Scientist: The target is a TonB family protein from an uncultured Bilophila species.

Target sequence: APTPDPDAGAAEAQRKEKALAAILEALNRHKKYPKQARRTGAEGTTHLLVTVSPAGKVGACALGKGSGHRLLDAGFLHRLRLRQGGNGLGEKLEGLDVVEGGKGFQILVPVRYSLKDAS

Starting minibinder: SEEEEEEEEEEEEDLKEIEEIISLIREFAKDLGEEVKEMVKELAKKEKKISLRDWSKFFFAVIDEDYEEIKRIYKKYV

Here is the predicted structure of the unmutated complex.
């Protein structure tokens, strides 16, 4: 059996870190903090489970762990699903080139809603 | 016919999503007062006559407290 390549794990970690940064940049550009949530002081972190294809492109996106705040989670999920040119978050993420080609993977991306960032 | 089959499958998924959205709209409209609650009640009677796109716009108007958009969509259908 071939000896494990010790640098293979570091390269894989670097690919995941690069993809995470690209996905976060796109998410922060397009996510929206609902006004009702801001008015009532709802904060939290939801998580997006993102599949990255062997081509290095964003594929399936699904809600991972929710924030615990129903309005934030429902607003995020519905915005993620929105299709047909409605400025849906899923449409904006799917097909993005986030890393060079290689082994596909899944990554859990934190989506933070914080009133401190809204200022 | 393949185009027709795709349209039927998409329409079925839209109807399920519309039912989910209406439920969410009712939930979050409670915080916007009785006038908005009555608008939602009347709009829901139209259910399938309103596109998923317009239901989605209404949902976001509710959670964004965008009363002008709420009224605009209401008047479009009611």
């Amino acid at each position: 059996a071939p000896t494990p390549d010790p640098d293979a794990g570091a390269a894989e970690a670097q690919r995941k870190e690069k993809a995470l940064a690209a996905i976060l940049e796109a998410l922060n550009r397009h996510k929206k903090y609902p006004k009702q949530a801001r008015r009532t002081g709802a904060e939290g972190t939801t998580h997006l489970l993102v599949t990255v294809s062997p081509a290095g492109k964003v594929g399936a996106c699904a809600l991972g762990k929710g924030s615990g705040h129903r309005l934030l989670d429902a607003g995020f999920l519905h915005r993620l699903r929105l299709r047909q040119g409605g400025n849906g978050l899923g449409e904006k993420l799917e097909g993005l080139d986030v890393v060079e080609g290689g082994k596909g993977f899944q990554i859990l991306v934190p989506v933070r809603y914080s009133l401190k960032d809204a200022s | 016919s393949e185009e027709e089959e795709e349209e039927e499958e998409e329409e079925e998924e839209d109807l399920k999503e519309i039912e989910e959205i209406i439920s969410l709209i009712r939930e979050f409209a409670k915080d916007l007062g009785e006038e908005v609650k009555e608008m939602v009640k009347e709009l829901a009677k139209k259910e399938k006559k309103i596109s998923l796109r317009d239901w989605s716009k209404f949902f976001f108007a509710v959670i964004d407290e965008d009363y002008e958009e709420i009224k605009r969509i209401y008047k479009k259908y009611v």

All structures and effects here come from comparing computed predictions, not from measurements.

The first round gives the binder p.Leu32Tyr and p.Asp64Val. What happens?

Colleague: Leu32 grazes target Gln36, while Asp64 forms a salt bridge with target Lys32 and hydrogen-bonds to the Lys35 backbone. Predicted binding is far weaker, so the starting design remains the template, the basis for further mutations. No reliable pose emerges, perhaps because valine cannot make aspartate's polar contacts.

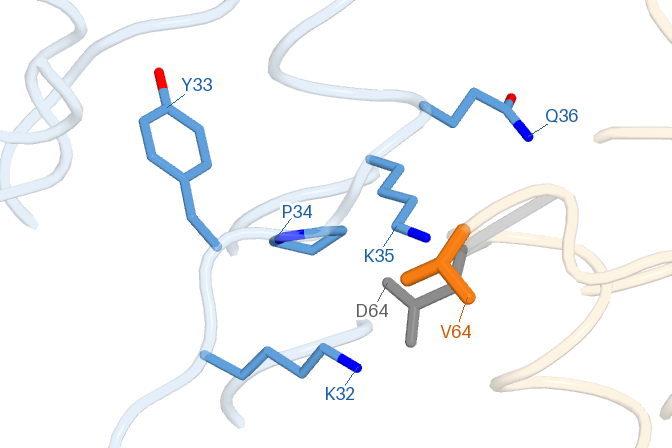
Binder p.Asp64Val on the template's pose, old side chain gray and new orange, with target residues Lys32 to Gln36 in blue. The close-ups each come from a single predicted structure, whose polar contacts are dashed; the text follows the consensus of the predictions, so the two can differ.

Scientist: What about p.Phe28Tyr with p.Glu65Asp?

Colleague: Phe28, in helix 1, rests against target Arg70, Leu71 and Ala74. Glu65, in a loop, touches target Gln36 and pairs with Arg39. This is a better predicted binder and becomes the template. Tyr28 stays against target Leu71 and adds backbone-mediated hydrogen bonds with it and Gln36, while Asp65 keeps the salt bridge. Binder Glu17 gains contacts with target His78 and Arg81, though binder Ser56 loses its hydrogen bond to that histidine. Tyrosine's hydroxyl may help, but neither mutation is isolated.

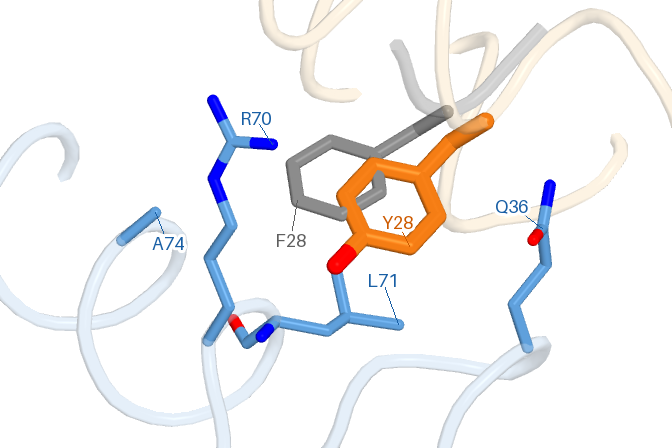
Binder p.Phe28Tyr beside target Gln36, Arg70, Leu71 and Ala74.

Scientist: How do p.Asp14Glu and p.Val62Tyr fare?

Colleague: Asp14 has no consistent partner, and Val62 hydrogen-bonds through its backbone to target Gln36. The pair is predicted to be very damaging. The binder's placement becomes uncertain, possibly because a bulky ring crowds that backbone contact.

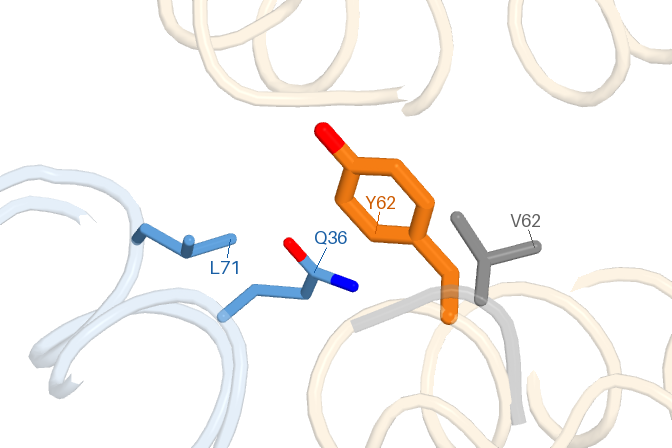
Binder p.Val62Tyr near target Gln36 and Leu71.

Scientist: And p.Phe59Leu with p.Asp64Lys?

Colleague: In helix 3, Phe59 covers target Ala74, Gly75 and His78, and Asp64 now bridges target Lys32 and Arg79. The variant is predicted to bind much worse, with no dependable pose. Lysine between positive target residues probably turns attraction into repulsion.

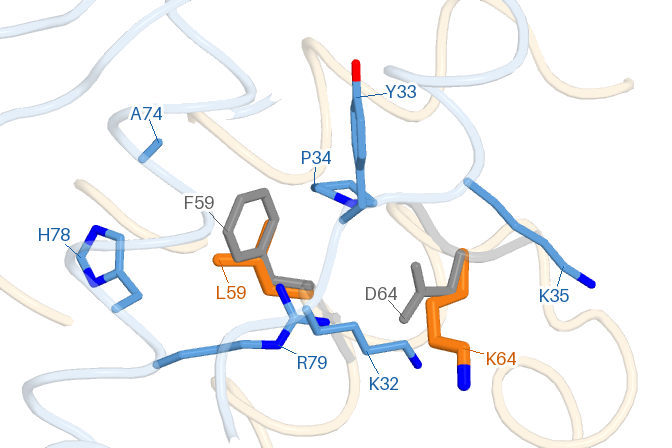
Binder p.Asp64Lys and p.Phe59Leu on the template's pose, with target Lys32, His78 and Arg79.

Scientist: What of p.Leu32His, p.Phe60Leu and p.Asp64Arg?

Colleague: Leu32 brushes target Gln36, Phe60 lies against target His78, Arg79 and Leu82, and Asp64 holds its salt bridges. These mutations are expected to reduce affinity sharply. No convincing complex forms, and a positive charge at binder position 64 is again a plausible cause.

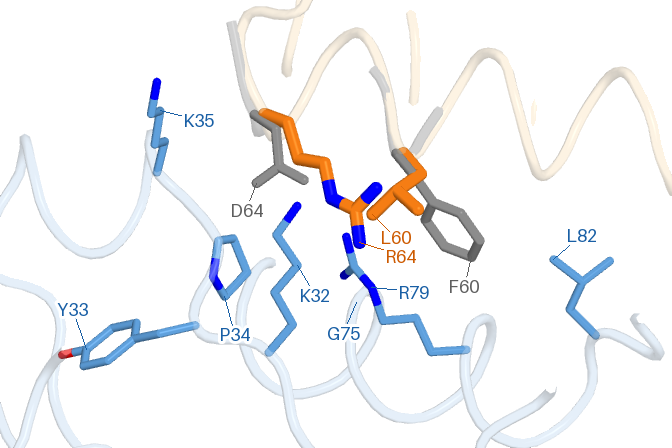
Binder p.Asp64Arg and p.Phe60Leu on the template's pose, with target Lys32, Arg79 and Leu82.

Scientist: Suppose the mutations are p.Asp64Ala and p.Asp65Gly?

Colleague: Asp64 pairs with target Lys32 and Arg79, and Asp65 with target Arg39. This is a far poorer predicted binder, without a settled pose. No positive residue is added, which suggests that simply removing these acids is costly, although glycine may also loosen the loop.

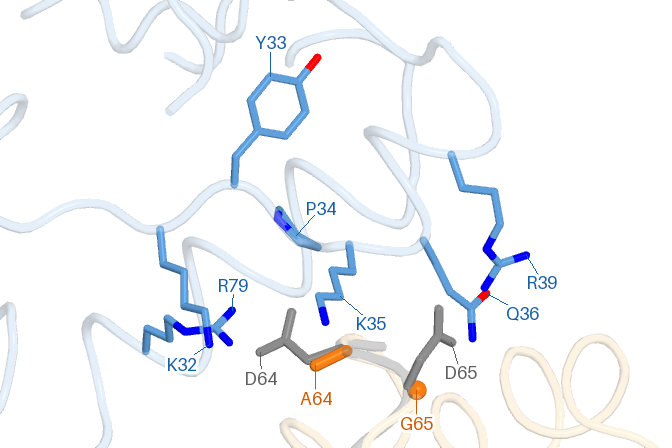
Binder p.Asp64Ala and p.Asp65Gly on the template's pose, with target Lys32, Arg39 and Arg79.

Scientist: What do p.Glu20Lys and p.Leu32Glu do?

Colleague: In this template Glu20 only skims target His78, as Leu32 does target Gln36. Predicted binding is much weaker, and the pose is unreliable. Such faint contacts do not explain the loss.

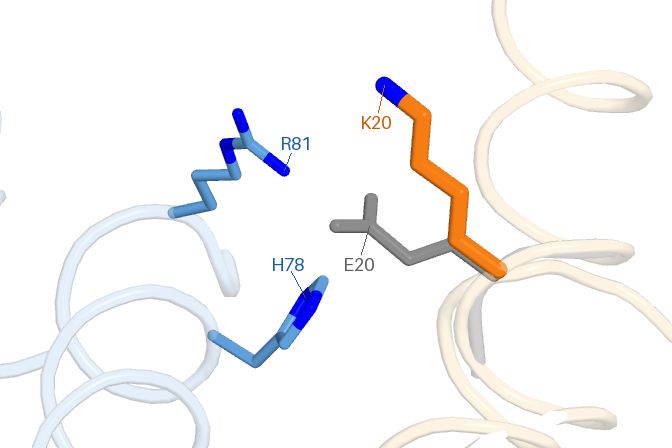
Binder p.Glu20Lys on the template's pose, with target His78 and Arg81.

Scientist: How about p.Glu27Asp with p.Tyr28Phe?

Colleague: Glu27 hardly reaches target Arg70, and Tyr28 hydrogen-bonds to target Gln36 and the Leu71 backbone. The variant is predicted to bind worse. Asp27 gains a salt bridge with target Arg70, but Phe28 loses the bond to target Leu71 while still resting against it. Binder Glu17 and Arg53 also lose contacts. This fits a useful role for the hydroxyl without proving it.

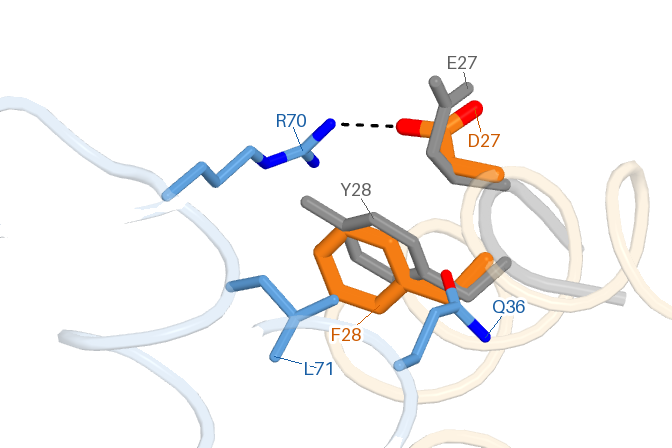
Binder p.Tyr28Phe and p.Glu27Asp beside target Gln36, Arg70 and Leu71.

Scientist: And p.Tyr28Ile with p.Asp65Tyr?

Colleague: Tyr28 sits against target Leu71, and Asp65 pairs with target Arg39. The combination is predicted to be severely damaging, leaving no trustworthy pose. Isoleucine lacks the ring and hydroxyl, and tyrosine lacks the negative charge, so both sites may suffer.

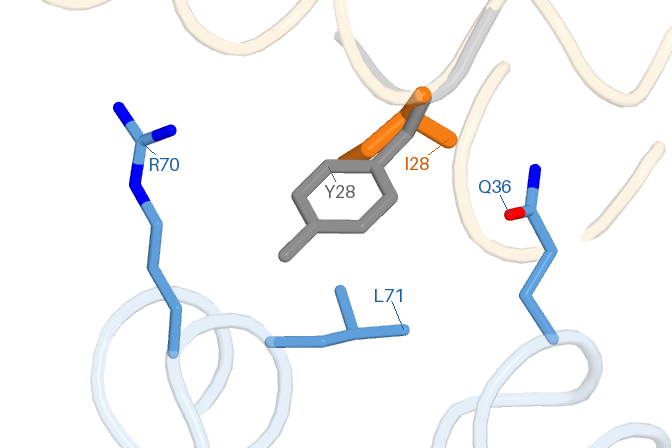
Binder p.Tyr28Ile on the template's pose, with target Gln36, Arg70 and Leu71.

Scientist: What follows from p.Glu20Met, p.Ile21Val and p.Arg53Leu?

Colleague: Glu20 grazes target His78, Ile21 presses against it, and Arg53 contacts target Leu82. Predicted binding is far weaker. The replacements keep those contacts, but binder Glu17 loses its hydrogen bond to target His78 and its packing against Arg81. That hardly accounts for so large a drop.

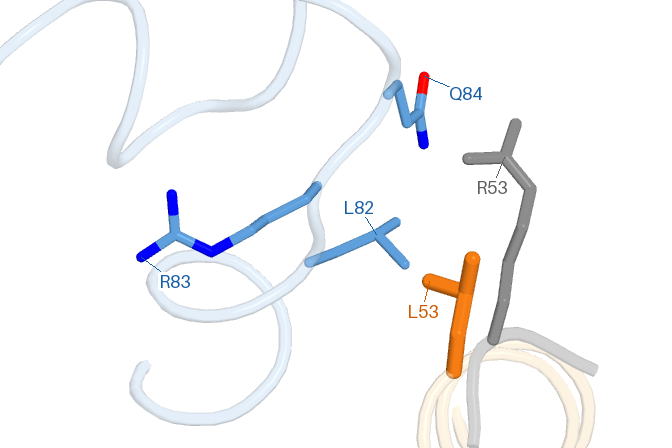
Binder p.Arg53Leu beside target Leu82, Arg83 and Gln84.

Scientist: What about p.Tyr28Asp and p.Asp31Leu?

Colleague: Tyr28 engages target Gln36 and Leu71, while Asp31 lightly touches target Gln36 and Arg39. The pair is expected to reduce affinity greatly. No clear pose remains, perhaps because a short, charged aspartate is a poor neighbour for the target's leucine.

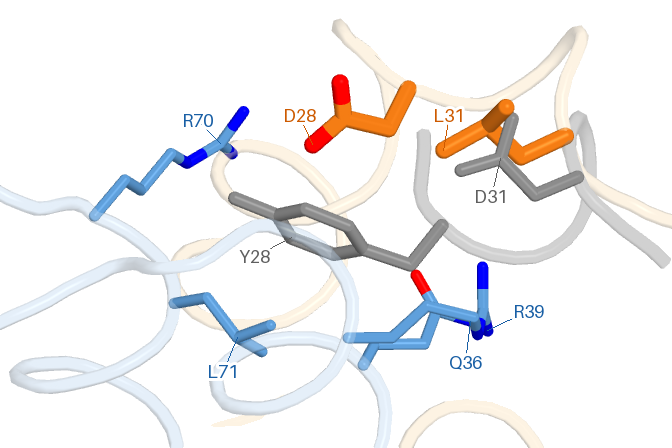
Binder p.Tyr28Asp and p.Asp31Leu on the template's pose, with target Gln36, Arg39 and Leu71.

Scientist: How does the round with p.Ser23Leu, p.Leu24His and p.Val62Thr go?

Colleague: Ser23 skims target Arg70, Leu24 lies against target Arg70 and Ala74, and Val62 bonds to target Gln36. It yields a much poorer predicted binder whose placement is unresolved. More polar side chains at binder positions 24 and 62 may disturb packing at the interface or within the binder.

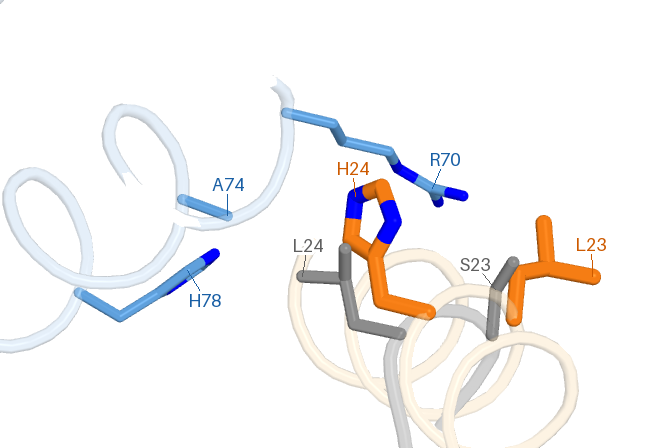
Binder p.Leu24His and p.Ser23Leu on the template's pose, with target Arg70, Ala74 and His78.

Scientist: And p.Phe59Tyr with p.Ile63Val?

Colleague: Phe59 covers target Ala74, Gly75 and His78. Ile63 contacts target Pro34 and Leu71, and its backbone bonds to that of target Lys35 and Gln36. The variant is predicted to bind far worse, with no reliable pose. Both mutations are conservative, so this patch may fit too closely to accept an added hydroxyl or a shortened side chain.

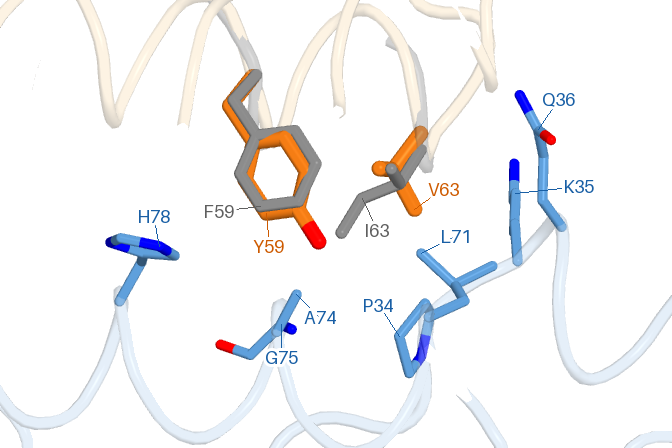
Binder p.Ile63Val and p.Phe59Tyr on the template's pose, with target Pro34, Leu71, Gly75 and His78.

Scientist: What comes of p.Ile21Asn, p.Leu32Met and p.Arg53Glu?

Colleague: The original residues meet target His78, Gln36 (faintly) and Leu82, respectively. The set is predicted to be highly damaging, and the pose is uncertain. Asparagine may give up useful nonpolar contact with the histidine, though the charge reversal could also matter.

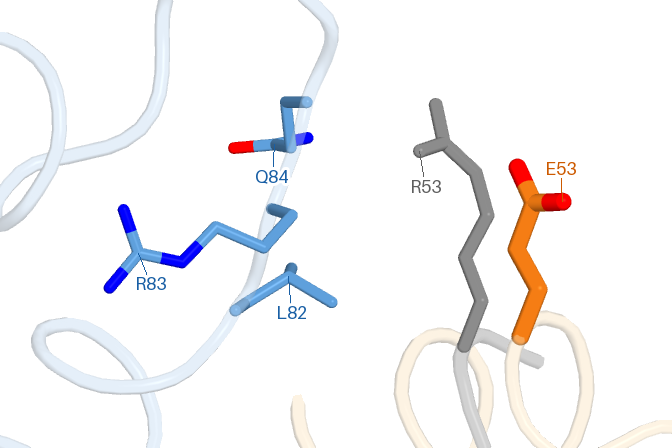
Binder p.Arg53Glu on the template's pose, with target Leu82, Arg83 and Gln84.

Scientist: What about p.Glu17Gln, p.Ile21Pro and p.Arg53Gln?

Colleague: Glu17 hydrogen-bonds to target His78 and pairs with Arg81, Ile21 touches the same histidine, and Arg53 meets target Leu82. Predicted binding is much weaker, without a convincing complex. Proline probably distorts helix 1, and glutamine cannot keep the salt bridge.

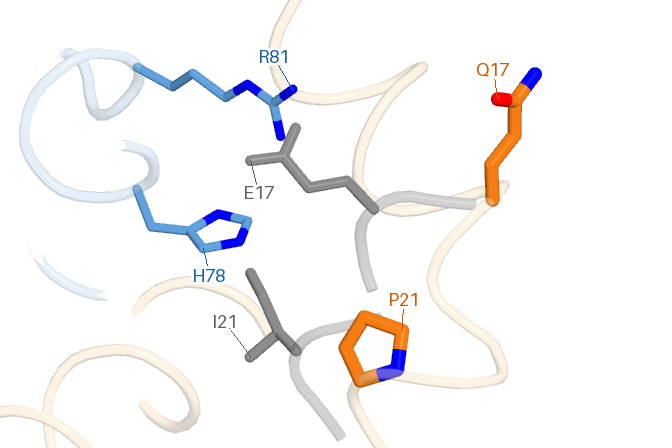
Binder p.Glu17Gln and p.Ile21Pro on the template's pose, with target His78 and Arg81.

Scientist: And p.Tyr28Glu with p.Phe59Tyr?

Colleague: Tyr28 rests on target Leu71, and Phe59 on target Ala74, Gly75 and His78. These are expected to reduce affinity steeply. The binder finds no dependable position, plausibly because both mutations bring polar groups to a largely nonpolar patch.

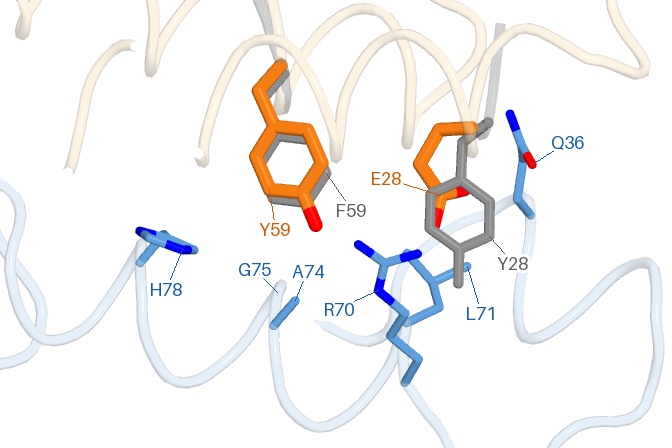
Binder p.Phe59Tyr and p.Tyr28Glu on the template's pose, with target Leu71, Ala74, Gly75 and His78.

Scientist: How do p.Phe60Glu and p.Asp64Lys fare?

Colleague: Phe60 contacts target His78, Arg79 and Leu82, and Asp64 bridges target Lys32 and Arg79. This is a far poorer predicted binder, lacking a clear pose. Lost hydrophobic contact and charge repulsion could both contribute.

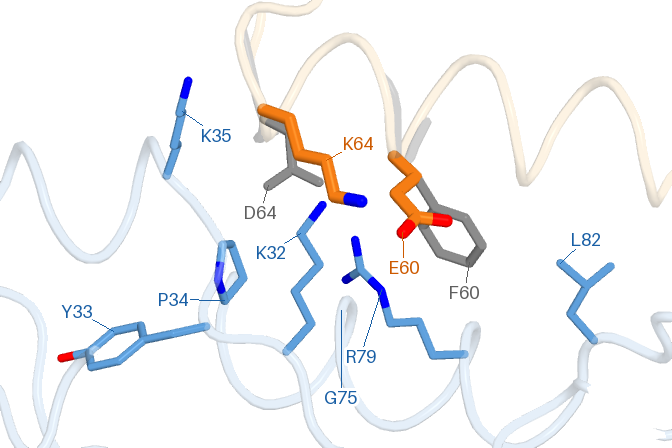
Binder p.Phe60Glu and p.Asp64Lys on the template's pose, with target Lys32, Arg79 and Leu82.

Scientist: What of p.Glu19Lys, p.Asp31Ser and p.Phe60Leu?

Colleague: Glu19 has no lasting target contact, Asp31 brushes target Gln36 and Arg39, and Phe60 lies against target His78, Arg79 and Leu82. The set is predicted to be advantageous and becomes the template. Lys19 and Ser31 engage the target no more than before, while Leu60 trades target Leu82 for Gly75. Binder Arg53 gains a hydrogen bond to the target Gln84 backbone, binder Ser56 regains its bond to target His78, and binder Lys57 reaches target Leu82. Binder Glu17 keeps only its salt bridge.

Leucine may let helix 3 settle more snugly, though it cannot be credited alone. Its presence here suggests that the earlier loss with p.Phe60Leu owed more to p.Asp64Arg or p.Leu32His.

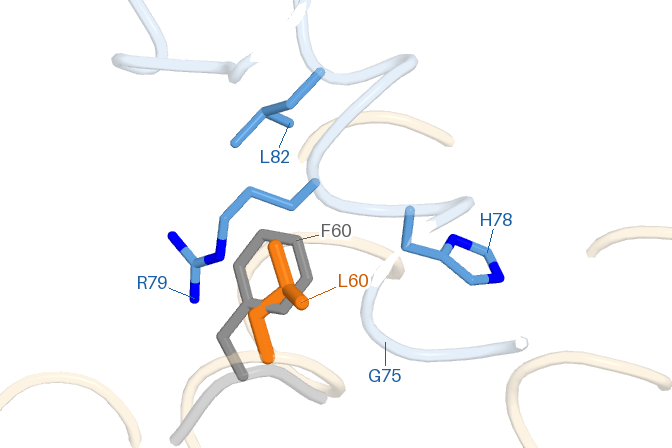
Binder p.Phe60Leu beside target Gly75, His78, Arg79 and Leu82.

Scientist: Which design is best overall?

Colleague: This template, carrying p.Glu19Lys, p.Phe28Tyr, p.Asp31Ser, p.Phe60Leu and p.Glu65Asp. It is predicted to bind far better than the start, with a confidently modelled interface.

Final sequence: SEEEEEEEEEEEEDLKEIKEIISLIREYAKSLGEEVKEMVKELAKKEKKISLRDWSKFFLAVIDDDYEEIKRIYKKYV

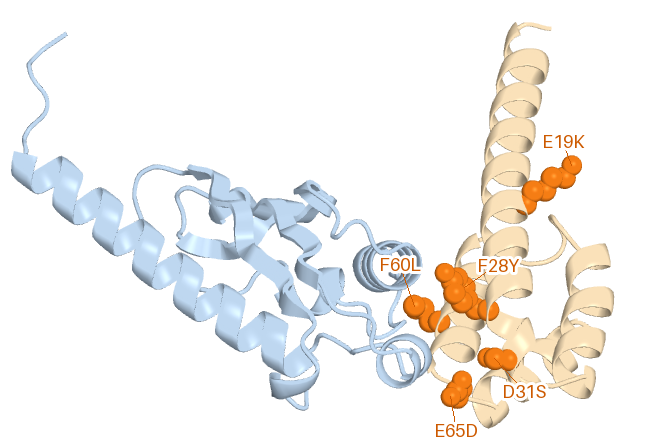
The whole final complex, with the target pale blue, the binder pale orange and side chains that differ from the start as orange spheres.

Scientist: So what does this target want from a binder?

Colleague: Mutations always come in groups here, so individual preferences are inferred. The predictions favor nonpolar side chains, binder Ile21, Leu24, Phe59, Leu60 and Ile63, along the target helix from Arg70 to Arg79. They favor tyrosine at binder position 28, against target Leu71, and backbone hydrogen bonds from binder Val62 and Ile63 to the target's Lys35 and Gln36 segment.

Around that core they favor acids facing positive charges: binder Asp64 with target Lys32 and Arg79, binder Asp65 with target Arg39, and binder Glu17 with target Arg81. Binder Ser56 and Arg53 add hydrogen bonds to target His78 and the loop beyond it.

On the binder, the predictions argue against removing or reversing the charge at 64, putting acids at 28 or 60, adding polarity to the nonpolar face, and placing proline in helix 1. Binder Leu32 also deserves caution: despite its faint contact, every variant replacing it is predicted to bind far worse.